# Nanobody substitutions against a Chloroflexota VOC domain-containing protein

Target sequence: MPVLGISYVAVWSKNLAANRHVFANVLELPISYEDENIVVFETDGAQLVLQRATGADEHLDGTIQFGFHVTELEEVTRALIEAGQTIELDREELGMKQRVTVLRLSSGQSVEFIGE

Starting nanobody, numbered sequentially: QVQLVESGGGLVQAGGSLRLSCAASGRTSSLKIMGWFRQAQGKEREFVATIRLDDGSTYYTNSVKGRFTISRDDATNTVYLQMNSLKPEDTAIYYCAASRRNRPFLGYFPENMLYWGQGTQVTVSS

The predicted pose of the binder on its target:
């Protein structure tokens, strides 16, 4: 059985500074990267990403994107295909023996599965 | 698949300029983002600049803002990095990268890019 854990959660926000304050200053999550458009927090086993929703992406404000680490991407991808799910990217290589499958949910959201 | 070929690197004096080019070929119509990353000796590969291919929005790491400009030619699927006011700290191998993912801000991180070029050396002498 493949191991499925959250790899990251990305939250789109017009007001990055206010959200940064909550996670960086109130909750004291460590920052691994930041600039005016993005803040990346490290948590145990997963990244929390705050991403500025500006310009063409303003409509994404308040939405999330997320992905999973998997141990057997072949098994996960085949199970999704056999279940009749829409695959947006099919076992595309990322390098370093990592690949990604992108599932498109019927709600329109994309969910990533990353592994070997 | 997609192949990316960089050109335009070289040796330049501080304060000088270089223009890098990245030509994309193959299945390029599905690409959503292209950009530039760089790796100085002994350091991790870092984000420099990206451009969204659907609306032309551009993003830059802070250390290059005002000096570097990313642009593209829609007709040829070629992306350029104009590098002005170069500093010795800009010395690195510059890599072109691209992705078909529909969340372009996740392209700030090398691990999220699907396709990579071979890299082109830029050396800025004092």
């Amino acid at each position: 059985m493949p191991v499925l854990g959250i790899s990251y959660v990305a939250v789109w926000s017009k007001n990055l500074a206010a959200n940064r304050h909550v996670f960086a200053n109130v909750l004291e999550l460590p920052i691994s990267y930041e600039d005016e458009n993005i803040v990346v927090f490290e948590t145990d086993g997963a990244q929390l990403v705050l991403q500025r929703a500006t310009g063409a992406d303003e409509h994404l404000d308040g939405t999330i994107q997320f992905g999973f680490h998997v141990t057997e991407l072949e098994e996960v991808t085949r199970a999704l295909i056999e279940a009749g799910q829409t695959i947006e990217l099919d076992r595309e290589e990322l390098g370093m023996k990592q690949r990604v499958t992108v599932l498109r949910l019927s709600s329109g959201q994309s969910v990533e599965f990353i592994g070997e | 698949q997609v192949q990316l070929v960089e050109s335009g690197g070289g040796l330049v004096q501080a304060g000088g300029s270089l223009r890098l080019s990245c030509a994309a070929s193959g299945r390029t119509s599905s690409l959503k983002i292209m950009g530039w990353f760089r790796q100085a000796q002994g350091k991790e590969r870092e984000f420099v600049a990206t451009i969204r291919l659907d609306d032309g929005s551009t993003y830059y790491t802070n250390s290059v803002k005002g000096r570097f400009t990313i642009s593209r030619d829609d007709a040829t699927n070629t992306v350029y990095l104009q590098m002005n006011s170069l500093k010795p700290e800009d010395t690195a191998i510059y890599y072109c990268a691209a992705s078909r993912r529909n969340r372009p801000f996740l392209g700030y991180f090398p691990e999220n890019m699907l396709y990579w070029g071979q890299g082109t050396q830029v050396t800025v002498s004092s």

All structures and binding effects here were computed, not measured, and may be mistaken.

## CDR3 and its neighbors

The first variant had arginine in place of Tyr108, which lay against target Tyr33 and Ile38, and aspartate in place of Glu111, which grazed target Leu94. It was predicted to be a stronger binder than the starting nanobody and became the parent sequence. Arg108 kept the tyrosine's packing and added a salt bridge to target Asp35, while Asp111 remained peripheral. The new charge pair probably helped, although the substitutions were not separated.

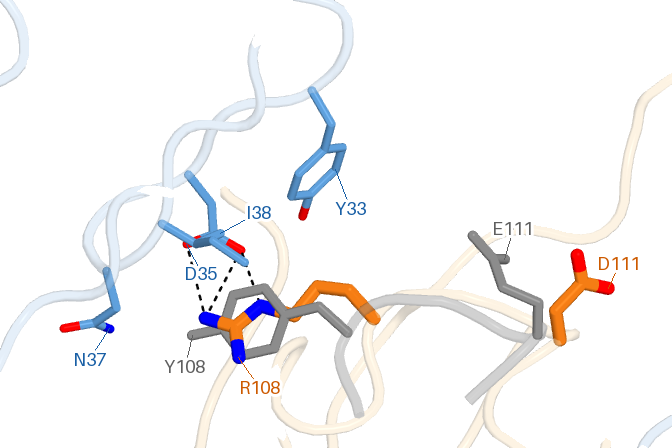
Arginine in place of Tyr108 and aspartate in place of Glu111 near target Tyr33, Asp35 and Ile38, with old side chains gray, new ones orange and target residues blue. In every panel, a dashed line is a polar contact in that particular model; only those that persist from model to model count as bonds in the text.

Next came asparagine in place of Ser57, which brushed target Ala56, and leucine in place of Arg108, the partner of target Asp35. The change greatly decreased predicted affinity and was dropped. No reliable pose emerged. Leucine offers neither arginine's charge nor tyrosine's broad face, a possible cause, though Asn57 may have contributed.

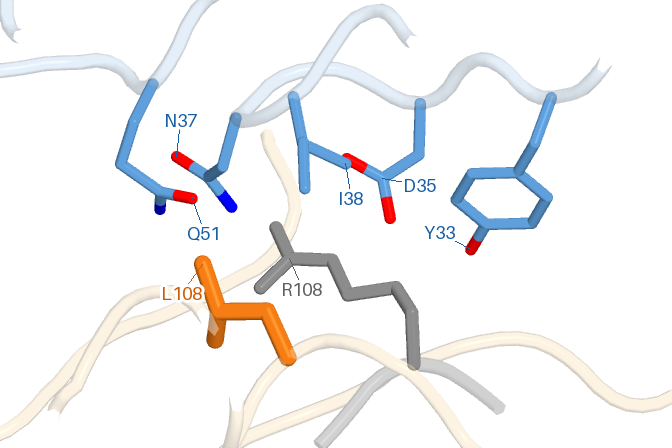
Leucine in place of Arg108, with target Tyr33, Asp35 and Ile38.

Tyrosine was then put in place of Met113, which had no consistent target contact. Modelled affinity increased relative to the parent sequence, and the substitution was kept. Tyr113 only skimmed target Leu94 and Gly95, but binder Arg100 gained a salt bridge to target Glu93, and binder Arg103 and Pro104 settled against target Leu94 and Gln65, respectively. The benefit was probably indirect, through the positioning of CDR3.

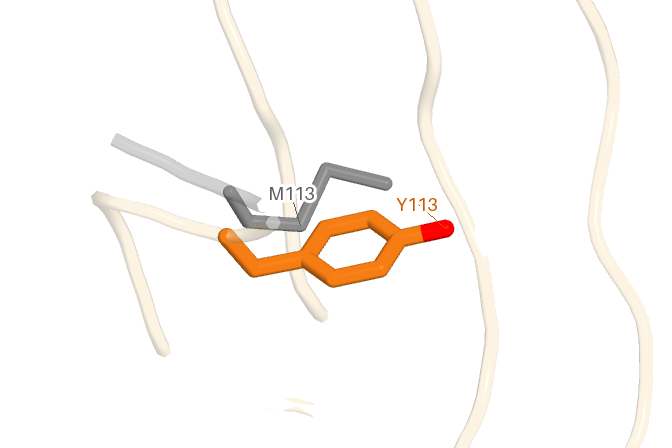
Tyrosine in place of Met113, with no target residue near enough to draw.

The following variant had tyrosine in place of Arg101, which rested on target Leu89 and Leu94 and paired with Glu112. It also had serine in place of Leu106, which lightly touched target Trp12, Gln51 and Asp57. The pair seemed to enhance computed affinity and joined the parent sequence. Tyr101 covered target Leu89, Leu94, Val100, Val102 and Glu112, hydrogen-bonding to the last, while Ser106 made no lasting contact. An aromatic ring with a polar tip plausibly suited this greasy patch, though the serine's share was unknown.

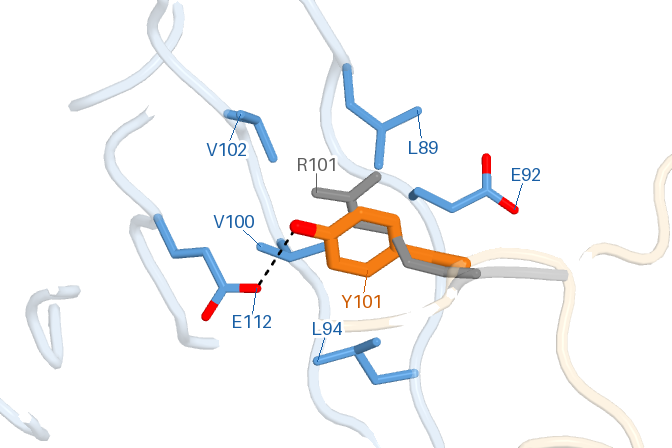
Tyrosine in place of Arg101, with target Leu89, Leu94, Val100, Val102 and Glu112.

## CDR2 and target Asp57

Glutamate was tried in place of Tyr59, which leaned on target Asn37 and hydrogen-bonded to Asp57. The predictions classed it as strongly affinity-reducing, and it was discarded. The complex could not be modelled with confidence. Glutamate removed the ring and a hydrogen-bond donor, and its charge was likely repelled by target Asp57.

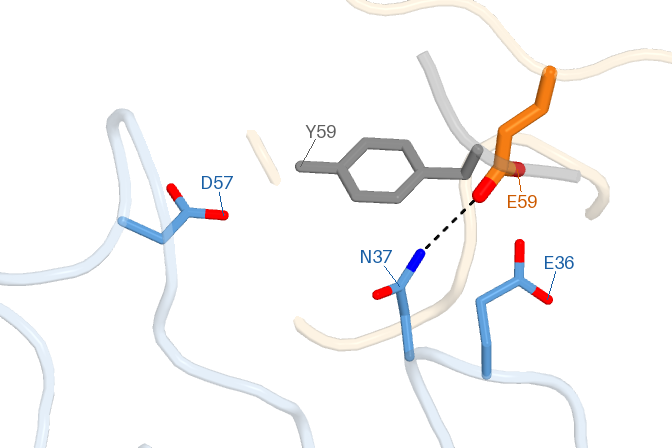
Glutamate in place of Tyr59, with target Glu36, Asn37 and Asp57.

Another variant combined tyrosine in place of Arg52, which formed a salt bridge with target Asp57, and arginine in place of Tyr101, which covered the target's Leu89 patch. It was predicted to bind far more weakly than the parent sequence, which was retained. No dependable pose was found. Arg101 had been tolerated earlier, so suspicion fell on the lost Arg52 charge, although the reversion may have added to the cost.

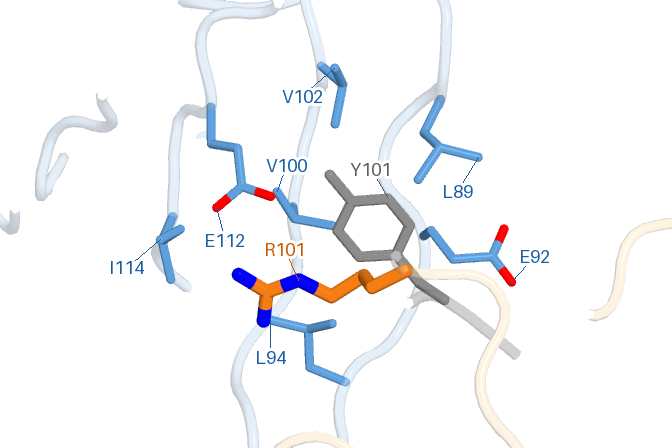
Arginine in place of Tyr101, with target Leu89, Leu94, Val102 and Glu112.

Histidine in place of Tyr59, the hydrogen-bond partner of target Asp57, was paired with histidine in place of Ser99, which had no stable contact. This sharply decreased modelled affinity and was not kept. His59 touched and hydrogen-bonded to target Asn37 but no longer bonded to Asp57. His99 bonded to the backbone of target Glu93, while binder Leu114 left target Leu94. Histidine may have been too short at position 59, but either substitution could have been responsible.

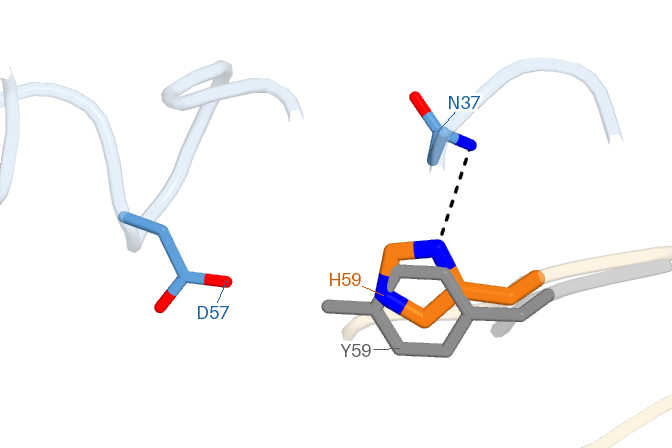
Histidine in place of Tyr59, with target Asn37 and Asp57.

## CDR3 at target Tyr33 and Ile38

Lysine alone was tested in place of Arg108, which lay on target Tyr33 and Ile38 and paired with Asp35. Predicted affinity fell steeply, so the parent sequence kept arginine. Lys108 touched the same residues without forming the salt bridge. Binder Phe109 also lost target Val40, and binder Asn62 lost its hydrogen bond to the backbone of target Glu36. Positive charge was apparently not enough, perhaps because arginine's flat guanidinium group can pack and donate hydrogen bonds at once.

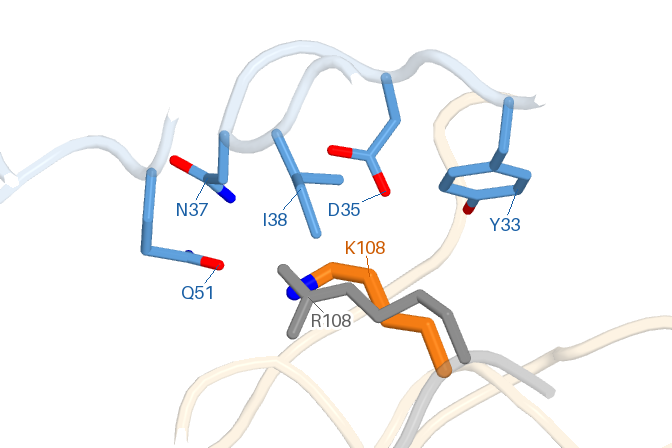
Lysine in place of Arg108, with target Tyr33, Asp35 and Ile38.

Glutamate in place of Phe105, which nestled against target Tyr8, Ile38 and Val49, came with serine in place of Arg108, the residue spanning target Tyr33, Asp35 and Ile38. Together they seemed to diminish computed affinity severely and were set aside. The pose was uncertain. A carboxylate on a hydrophobic surface and a side chain too small to cover target Tyr33 were both plausible causes.

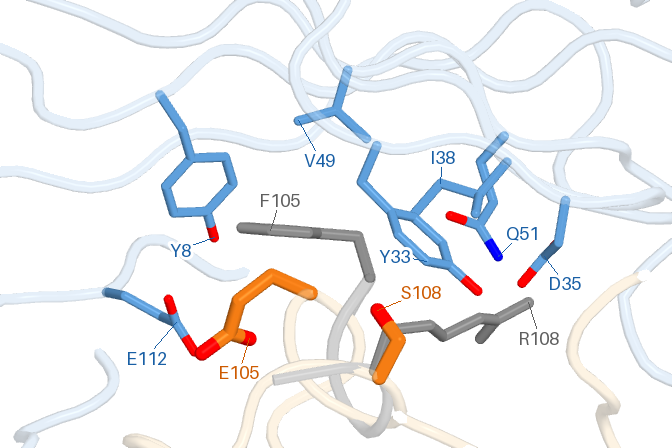
Glutamate in place of Phe105 and serine in place of Arg108, overlaid on the earlier design's pose, with target Tyr8, Tyr33, Asp35, Ile38 and Val49.

## CDR3 along target Leu89 to Met96

Tyrosine was put in place of Arg100, which paired with target Glu92 and Glu93. Asparagine went in place of Arg103, which lay on target Leu94 and Ile114 and paired with Glu112. The combination was predicted to be strongly affinity-reducing and was dropped. Tyr100 shifted onto target Leu94 and Met96, Asn103 hardly reached Glu112, and binder Leu114 lost its packing. Removing the salt bridges to this acidic surface probably outweighed the new hydrophobic contacts.

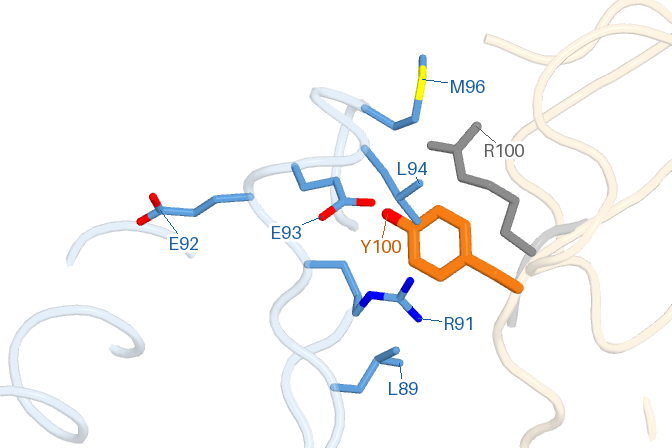
Tyrosine in place of Arg100, with target Glu92, Glu93, Leu94 and Met96.

The next variant carried tryptophan in place of Tyr101, which covered the target's Leu89 patch and Glu112, and arginine in place of Asp111, which grazed target Gly95 and Met96. It was modelled as a weaker binder than the parent sequence and was not adopted. Trp101 kept the hydrophobic contacts and the hydrogen bond but no longer packed against target Glu112. Arg111 rested on target Met96 and made a backbone hydrogen bond with Gly95. These contacts did not clearly explain the decline.

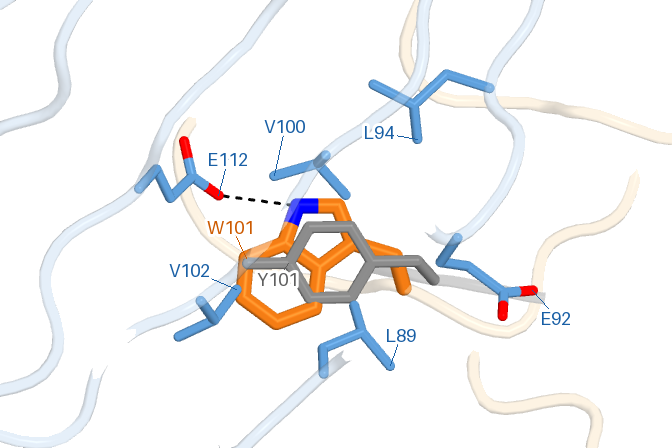
Tryptophan in place of Tyr101, with target Leu89, Leu94, Val100, Val102 and Glu112.

Phenylalanine alone went in place of Arg103, which bridged to target Glu112 across Leu94 and Ile114. It greatly decreased predicted affinity and was rejected. No trustworthy pose was obtained. Like asparagine, phenylalanine cannot form the salt bridge, suggesting that this site called for a long, charged side chain.

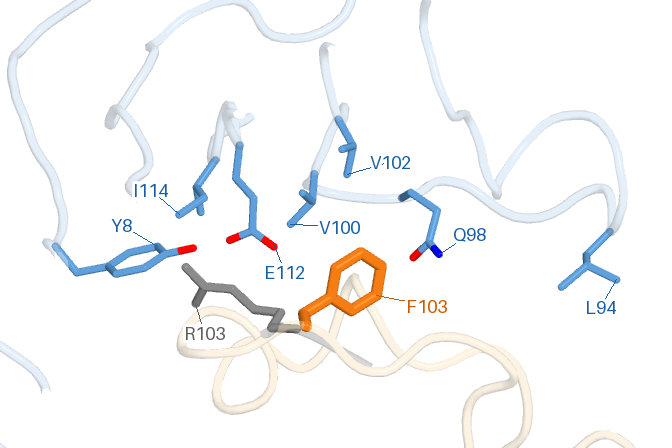
Phenylalanine in place of Arg103, with target Leu94, Glu112 and Ile114.

## CDR3 across the target's strands

Threonine in place of Arg108, which contacted target Tyr33, Asp35 and Ile38, was combined with glutamine in place of Leu114, which rested on target Glu93 and Leu94. Computed affinity dropped far below that of the parent sequence, which stayed unchanged. The nanobody could not be placed reliably. Threonine's shortness fitted the earlier results at position 108, though the polar glutamine may also have hurt.

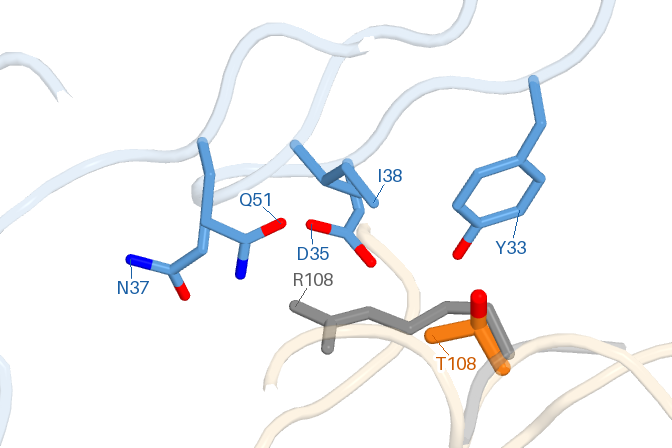
Threonine in place of Arg108, overlaid on the earlier design's pose, with target Tyr33, Asp35 and Ile38.

Lysine in place of Arg100, the partner of target Glu92 and Glu93, accompanied tyrosine in place of Pro104, which sat against target Gln65 and Glu112. The pair seemed to diminish predicted affinity greatly and was not kept. Lys100 made no salt bridge and only brushed target Glu93, while Tyr104 touched target Trp12 and Gln65 but not Glu112. Lysine's shorter reach or the loss of proline's rigidity could have been to blame.

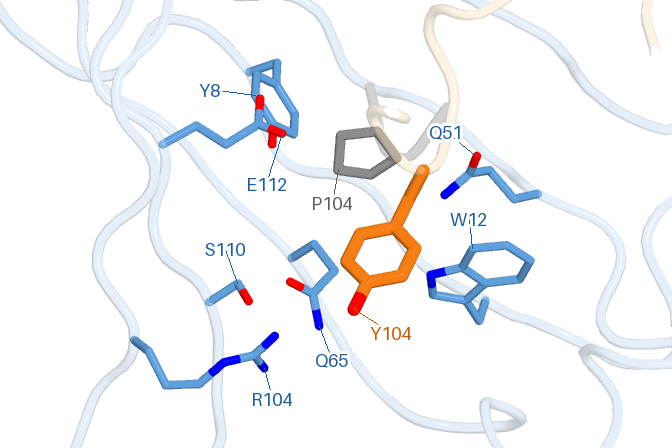
Tyrosine in place of Pro104, with target Trp12, Gln65 and Glu112.

Isoleucine was tried in place of Arg100, which paired with target Glu92 and Glu93, alongside threonine in place of Phe109, which lay on target Tyr33 and Val40. The predictions marked this variant as strongly affinity-reducing, and it was discarded. It gave no convincing pose. Lost charge pairing and lost aromatic packing were both likely contributors.

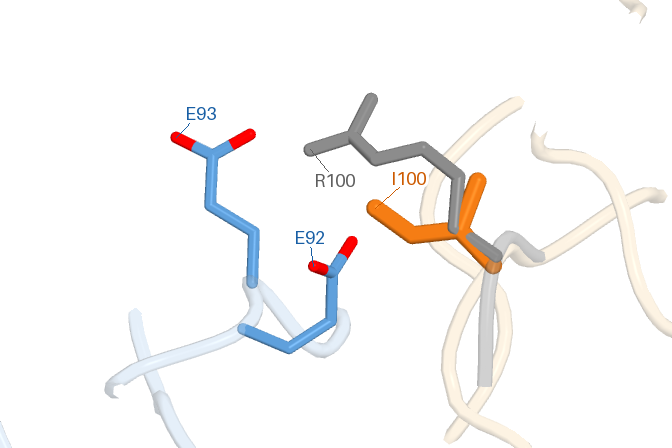
Isoleucine in place of Arg100, overlaid on the earlier design's pose, with target Glu92 and Glu93.

## What the predictions favored

The best design carried Tyr101, Ser106, Arg108, Asp111 and Tyr113. It had a confidently modelled interface and was predicted to bind far better than the starting nanobody.

Final sequence: QVQLVESGGGLVQAGGSLRLSCAASGRTSSLKIMGWFRQAQGKEREFVATIRLDDGSTYYTNSVKGRFTISRDDATNTVYLQMNSLKPEDTAIYYCAASRYNRPFSGRFPDNYLYWGQGTQVTVSS

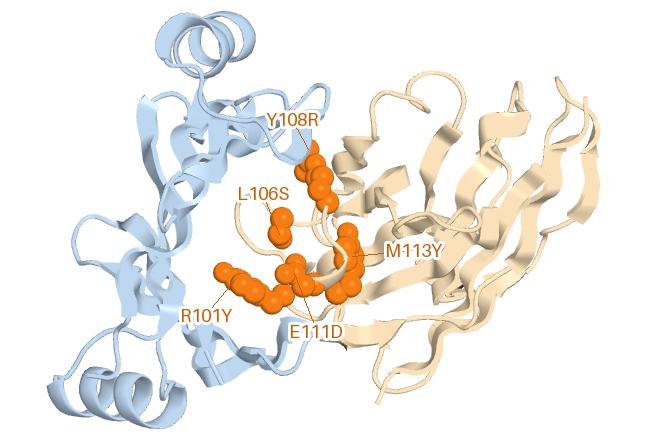
The final complex, with the target pale blue, the binder pale orange and the side chains that differ from the start as orange spheres.

The predictions favored arginines facing the target's acidic residues: binder Arg108 at Asp35, Arg103 at Glu112, Arg100 at Glu92 and Glu93, and Arg52 at Asp57. They also favored tyrosines that both packed and donated a hydrogen bond, with binder Tyr59 reaching target Asp57 and Tyr101 reaching target Glu112 across the Leu89 patch. Binder Tyr113 appeared to support the loop indirectly.

The preferred design kept Phe105, Phe109 and Leu114 on hydrophobic target surfaces and Pro104 beside target Gln65. These positions, like 52 and 100, were only changed in pairs, so their individual importance was less certain.

The clearest things to avoid, by these predictions, were lysine at binder position 108, phenylalanine at 103 and glutamate at 59. More broadly, variants that traded the interface arginines or aromatic rings of this design for short side chains fared poorly.